# Side-chain changes in an antibody Fv modelled against a bacterial target

The target is a bacterial cytidyltransferase-like domain-containing protein.

Target sequence: MRTVFTNGCFEILHAGHIALLREAARRGHRLVVGLNSDESVLLLKGVGHPLQPVEARKFALESIRYVDEVVVFDEMRVTRLLLELRPNVWVKGGDYTPETLNKSEVAAAKQVGAEIVIVPKVFNVHTSDIMHKLMLTV

Starting Fv (heavy chain H: and light chain L:, each numbered sequentially): VH: EVQLQQSGADLVKPGASVKLSCTASGFSLALYYVHWVKQRPEQGLEWIGRILLIKNVAKYDPKFQGKATITTDTSSNTAYLQLSSLTSEDTAVYYCASADVEKDGAMSYWGQGTSVTVSS VL: DIQMTQSPASLSASVGETVTITCRASGNIVDELAWYQQKQGKSPQLLVYSGDDLADGVPSRFSGSGSGTQYSLKINSLQPEDFGSYYCQHYFGYPSTFGGGTKLEIK

Structure prediction before any mutation:
């Protein structure tokens, strides 16, 4: 069984997130999604985040047919999860390059033998852009 | 400007307790780990423990379990280190330090240190 | 628990020399390692984080390297202000331990 892991805040699910999850699922038999807790999102993104509580974000992710399991984590990074889950593939979105990946996470992936895959963007959609458009229409 | 201001020096008797404070200005500690670090005279640094204020859960080095208690008061933007049952081994300078999110948990900001002297 | 072994414990060098301080972790710390400088009578200051990333304002003559269990701090072309004590520290989980320190003295 090949386990694929991907992670993120998933504050407002959009087409870019769904495309990422679909591509991740195609790389193996089981897709596990690491989801930042409310505290983890607040540490990463600051006041006003997360836009939705972790229970709502988890429910939304678990409703996506590509997702087999959601694991909530409190750390700023998925280093521990990578070491514990030992996935075969770790999938990152297209905004990353090998040089911009967090060094501790890369080291963990290498230690467990995970293939690191950066998925090209299919849709150019970001939560910040959606928020800006909502502010303009309201 | 970001600053961690620690409470003043303390002279205490063996067997007593002391409570040290670390107050942040220029940022909210609610989103940061606060670490406590011990340095005995002419000695190296020892990690005591840390707390994340918003979760109010402290983690300790096993060597300090039962000796040290780390607490917070978010309304005053302050973290505390309480040391109990003091002995001469507790004579040291105690630092608080705050981790920066962008530094991946490394201690970016340090208080000036608080000297605790346990007199015989 | 992961222990840090730092060497050397003391080091004498002249201005302009290049020195290297090493730390070995008893287990893989996945690049979650920092280096601090402490001058006499002062609080420690962060030099390097994540094994090889320079903290803001730190001169480029400082560099970190290593991976897994072996890490080094290199100081090129020593300046008078570089003398003091140096500590490595892992922050991979807890307890977060420091190396024993290296006292860098002027020769």
């Amino acid at each position: 069984m090949r386990t694929v892991f991907t992670n993120g805040c998933f504050e407002i699910l959009h087409a870019g997130h769904i495309a990422l999850l679909r591509e991740a699922a195609r790389r193996g038999h089981r897709l596990v999604v690491g989801l930042n807790s409310d505290e983890s999102v607040l540490l990463l993104k600051g006041v006003g985040h997360p836009l939705q509580p972790v229970e709502a974000r988890k429910f939304a992710l678990e409703s996506i047919r590509y997702v087999d399991e959601v694991v909530v984590f409190d750390e700023m990074r998925v280093t521990r999860l990578l070491l514990e889950l030992r996935p075969n593939v770790w999938v990152k979105g297209g905004d990353y390059t090998p040089e911009t990946l967090n060094k501790s996470e890369v080291a963990a992936a290498k230690q467990v033998g995970a293939e690191i895959v950066i998925v090209p963007k299919v849709f150019n959609v970001h939560t910040s852009d959606i928020m800006h458009k909502l502010m303009l229409t309201v | 400007e970001v600053q961690l201001q620690q409470s003043g020096a303390d002279l205490v008797k063996p067997g007593a307790s002391v409570k040290l404070s670390c107050t942040a200005s220029g940022f909210s500690l609610a989103l940061y780990y606060v670490h406590w670090v011990k340095q005995r005279p002419e000695q190296g640094l020892e990690w005591i423990g840390r707390i994340l204020l918003i979760k109010n859960v402290a983690k300790y080095d096993p060597k300090f379990q039962g000796k040290a208690t780390i607490t917070t008061d978010t309304s005053s933007n302050t973290a505390y280190l309480q040391l109990s049952s003091l002995t001469s081994e507790d004579t040291a300078v105690y630092y608080c330090a705050s981790a920066d999110v962008e530094k991946d948990g490394a201690m970016s900001y340090w208080g000036q240190g608080t000297s605790v002297t346990v007199s015989s | 628990d992961i222990q840090m072994t730092q060497s050397p414990a003391s080091l004498s060098a002249s201005v302009g020399e290049t020195v290297t301080i090493t730390c070995r972790a008893s287990g893989n710390i996945v690049d979650e390692l920092a280096w601090y400088q402490q001058k006499q009578g002062k609080s420690p200051q962060l030099l390097v984080y994540s094994g090889d990333d320079l903290a803001d304002g730190v001169p480029s003559r400082f560099s970190g390297s290593g991976s897994g269990t072996q890490y080094s701090l290199k100081i090129n072309s020593l300046q008078p202000e570089d003398f003091g004590s140096y500590y490595c520290q892992h922050y991979f989980g807890y307890p977060s331990t420091f190396g024993g320190g290296t006292k860098l003295e002027i020769k």

All structures and binding outcomes described here are computed rather than measured.

## L:F92L

The L:F92L variant is predicted to bind less well than the starting design. It puts a smaller, aliphatic side chain in CDR-L3, but neither design docks reliably, so contacts cannot explain the loss. The starting design remains the baseline.

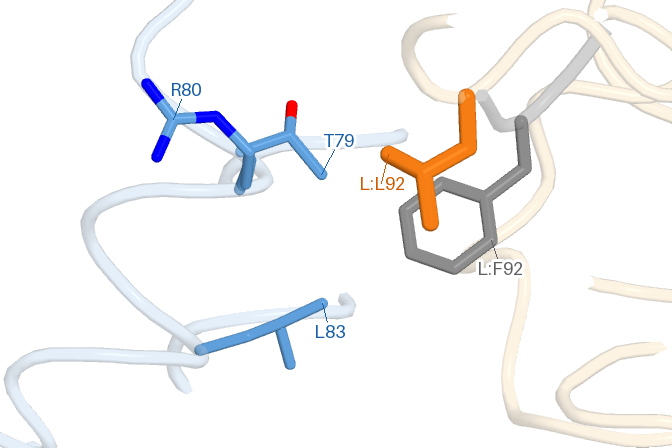
L:F92L with target Thr79, Arg80 and Leu83, showing the old side chain in gray, the new in orange and target residues in blue. Here and below, any dashes link polar atoms that lie close in one sampled model; the text follows the consensus of the predictions, so the two can differ.

## H:L52R

Given H:L52R, predicted binding drops. A positive charge replaces a hydrophobic side chain in CDR-H2, and the placement of the Fv stays too uncertain to suggest a cause. H:Leu52 is retained.

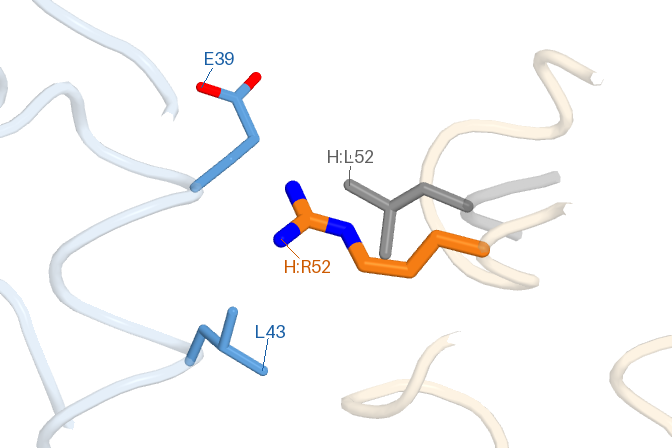
H:L52R with target Glu39 and Leu43.

## H:L31Q, H:D104Q and L:D52E

For H:L31Q, H:D104Q and L:D52E together, the prediction is weaker binding. The variant makes a CDR-H1 residue polar, removes a CDR-H3 charge and lengthens a CDR-L2 acid. No dependable binding mode emerges, and none of the changes is kept.

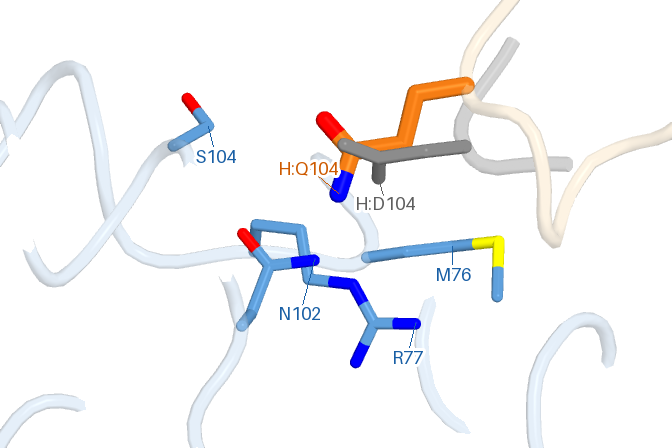
H:D104Q with target Met76, Arg77, Asn102 and Ser104.

## L:D31S

The L:D31S variant is expected to bind better. The Fv now takes up a defined position, with L:Ser31 of CDR-L1 grazing target Ala107. So light a contact suggests that the benefit comes from removing a carboxylate, which is costly to bury beside a nonpolar surface. This variant becomes the baseline.

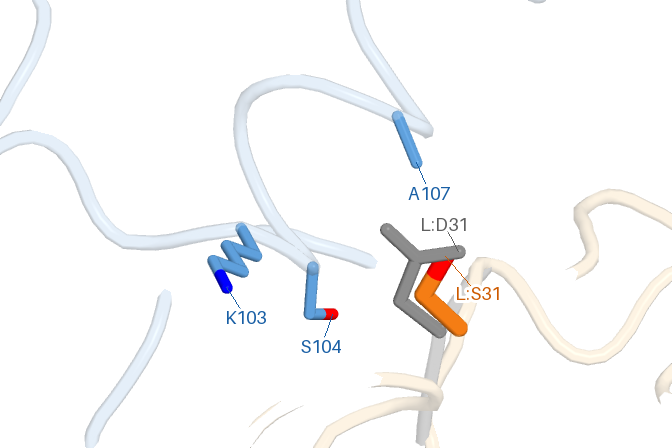
L:D31S with target Lys103, Ser104 and Ala107.

## H:V101S and L:V30S

With H:V101S and L:V30S, modelled binding falls sharply. In the baseline, H:Val101 of CDR-H3 rests on target Met76, while L:Val30 of CDR-L1 covers Thr79, Leu83, Ala107 and Ala108. The variant no longer docks reliably. Small, polar serines probably suit these largely hydrophobic surfaces poorly, although their separate effects are unknown. Both valines stay.

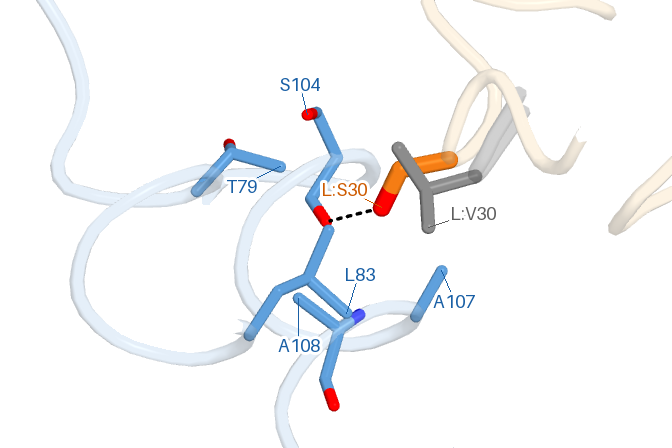
L:V30S with target Thr79, Leu83, Ser104, Ala107 and Ala108.

## H:L52F, H:V57T and L:E32V

The combination of H:L52F, H:V57T and L:E32V is predicted to improve binding. H:Phe52 meets target Glu39 and Leu43 as the leucine did, but with a broader face. H:57, also in CDR-H2, makes no persistent contact in either form. In CDR-L1, L:Val32 only brushes target Ser104, to which the glutamate hydrogen-bonded.

Elsewhere, L:Phe92 gains contact with target Thr79 and H:Leu31 leaves Gly46. Better nonpolar packing may outweigh the lost bond, but no single change can be credited. All three enter the baseline.

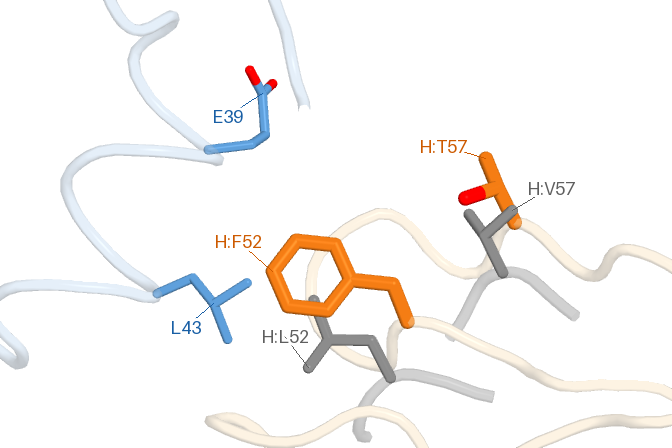
H:L52F and H:V57T with target Glu39 and Leu43.

## H:D104E

The H:D104E variant is computed to bind more strongly and is carried forward. Both acids form a salt bridge with target Arg77 and a hydrogen bond with Asn102, two loop residues. The contacts therefore do not explain the gain, though the extra methylene may let the carboxylate reach its partners with less strain.

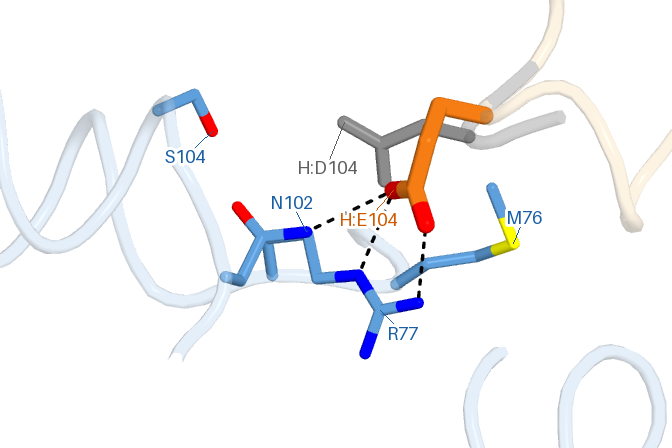
H:D104E with target Met76, Arg77, Asn102 and Ser104.

## H:G105L

Given H:G105L, predicted binding stays about level. H:Gly105 of CDR-H3 only skims target Met76, whereas leucine packs against both Met76 and Leu43. The added hydrophobic contact may be offset by the loss of glycine's backbone freedom. The baseline is unchanged.

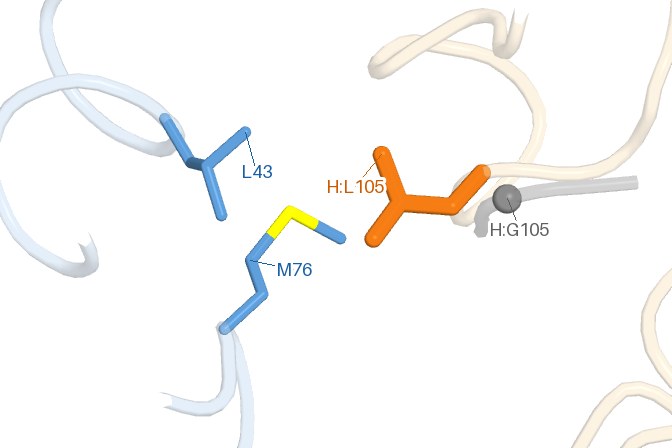
H:G105L with target Leu43 and Met76.

## H:G105F, L:N28K and L:D53E

For H:G105F, L:N28K and L:D53E, the prediction is much weaker binding. The baseline has a hydrogen bond from L:Asn28 of CDR-L1 to target Gln111, and a salt bridge from L:Asp53 of CDR-L2 to Lys103. The variant has no reliable docked position. A rigid ring may fit poorly at H:105, or the longer light-chain residues may disturb those polar pairings. All three changes are discarded.

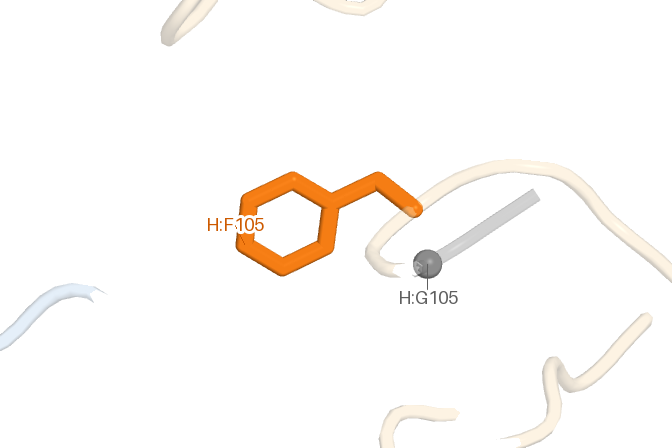
H:G105F laid onto the baseline pose, with no target residue close enough to be drawn.

## H:I54L and L:D52E

The variant with H:I54L and L:D52E is expected to bind far less well. Yet H:54 in CDR-H2 still lies against target Leu42, L:52 keeps its salt bridge with Lys103, and H:Tyr33 gains contact with Leu43. These contacts do not account for the loss. L:D52E has now appeared in two unfavorable variants, but never alone. Neither change is kept.

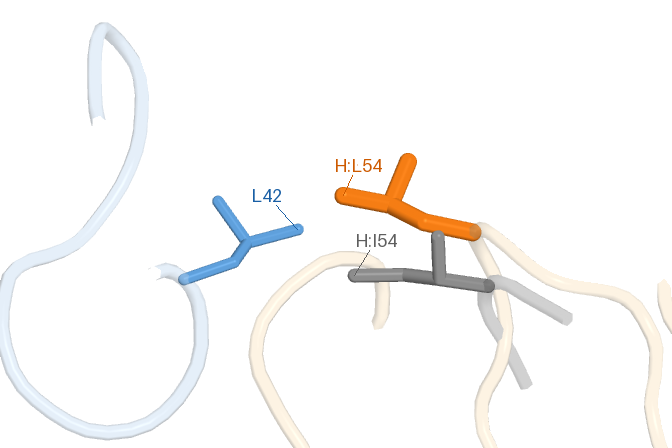
H:I54L with target Leu42.

## H:G105L and L:S31L

With H:G105L and L:S31L, modelled binding rises. L:Ser31 has no lasting contact in the current baseline, whereas L:Leu31 packs against target Lys103, plausibly along its aliphatic stem. H:Leu105 settles on target Met76 as H:Val101 loses its packing there, and H:Tyr33 picks up Leu43.

Because H:G105L alone was neutral on the same baseline, the gain points to L:S31L, by itself or in concert with it. Both changes are adopted.

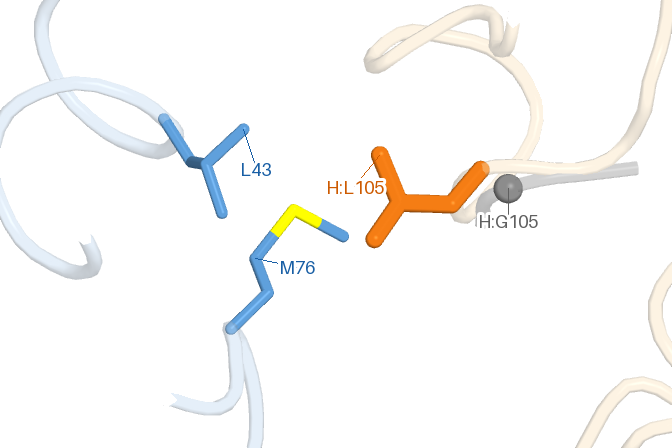
H:G105L with target Leu43 and Met76.

## L:S50D

The L:S50D change is predicted to weaken binding greatly. L:Ser50 of CDR-L2 lightly touches target Lys103, and the aspartate makes a backbone hydrogen bond with it but no salt bridge. With L:Asp52 and L:Asp53 already nearby, a third carboxylate may add repulsion and a desolvation cost without finding a charge partner. The serine stays.

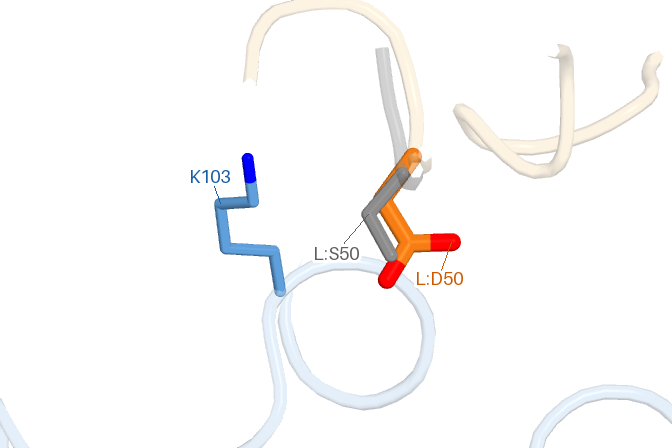
L:S50D with target Lys103.

## H:K55L and H:V101K

The variant carrying H:K55L and H:V101K is expected to bind better. In CDR-H2, H:Leu55 keeps the lysine's packing on target Glu39 and adds Leu42. H:Val101 only grazed target Leu43 and Met76, whereas H:Lys101 lies along Leu44 and Met76 and hydrogen-bonds to the Leu44 backbone. Lysine's long stem and terminal amine appear to suit this mixed surface.

Contacts also form between H:Leu31 and target Gly46, H:Leu105 and Leu43, and L:Val30 and Leu83. The two changes cannot be weighed separately, and both join the baseline.

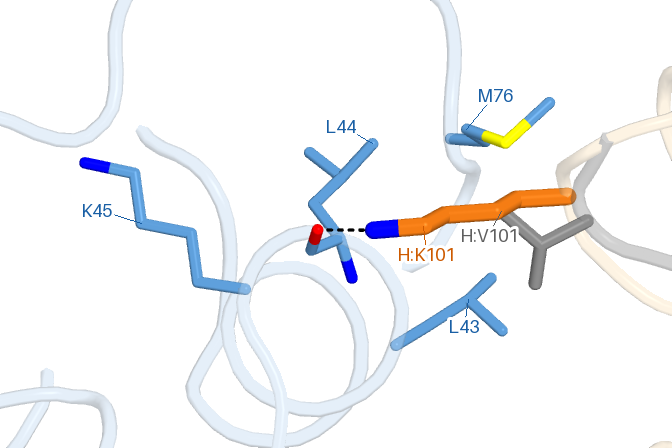
H:V101K with target Leu43, Leu44, Lys45 and Met76.

## L:V30A and L:S96Y

Given L:V30A and L:S96Y, predicted binding is essentially unchanged. L:Ala30 keeps target Ala108 but loses Thr79, Leu83 and Ala107. L:96 in CDR-L3 has no stable contact as either serine or tyrosine.

Other shifts may compensate: H:Arg50 forms a salt bridge with target Glu39, H:Ile54 meets Leu42 and L:Asn28 meets Leu83, although H:Glu104 loses its bond to Asn102. Neither change is adopted.

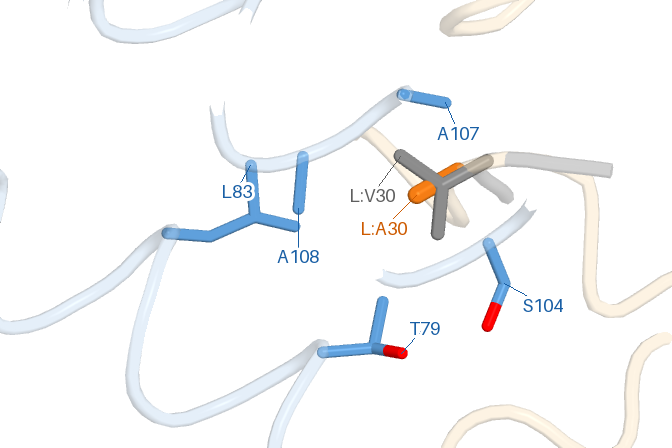
L:V30A with target Thr79, Leu83, Ser104, Ala107 and Ala108.

## Final design

The best design is the baseline reached with H:K55L and H:V101K. Relative to the start, it also carries H:L52F, H:V57T, H:D104E, H:G105L, L:D31L (by way of serine) and L:E32V. It is predicted to bind far better than the starting Fv, through a confidently modelled interface.

Final sequence: VH: EVQLQQSGADLVKPGASVKLSCTASGFSLALYYVHWVKQRPEQGLEWIGRIFLILNTAKYDPKFQGKATITTDTSSNTAYLQLSSLTSEDTAVYYCASADKEKELAMSYWGQGTSVTVSS VL: DIQMTQSPASLSASVGETVTITCRASGNIVLVLAWYQQKQGKSPQLLVYSGDDLADGVPSRFSGSGSGTQYSLKINSLQPEDFGSYYCQHYFGYPSTFGGGTKLEIK

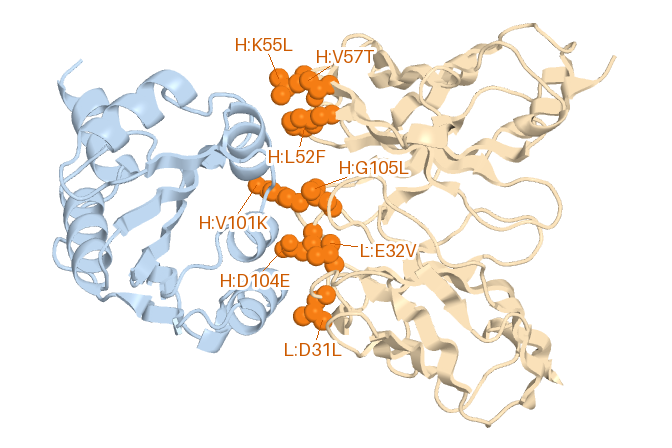
The final complex, with the target in pale blue, the binder in pale orange and side chains that differ from the start as orange spheres.

## What the predictions favor

On the heavy-chain side, the predictions favor hydrophobic cover for the target helix bearing Glu39, Leu42 and Leu43, supplied by H:Leu31, H:Tyr33, H:Phe52, H:Leu55 and H:Leu105. H:Tyr33 also hydrogen-bonds to Glu39. Around target Met76, they favor long side chains with charged tips: H:Lys101 reaches the Leu44 backbone, and H:Glu104 pairs with Arg77 and Asn102.

On the light-chain side, nonpolar L:Val30, L:Leu31 and L:Phe92 cover the helical surface formed by target Thr79, Arg80, Leu83, Lys103, Ala107 and Ala108. L:Asn28 hydrogen-bonds to target Gln111, while L:Asp52, L:Asp53 and a neutral L:Ser50 engage Lys103.

Single changes argue against aspartate at L:31 or L:50 and, in the poorly docked starting design, against arginine at H:52 or leucine at L:92. Combined changes suggest, less firmly, avoiding serine at L:30 and H:101, phenylalanine at H:105 and glutamate at L:52 and L:53.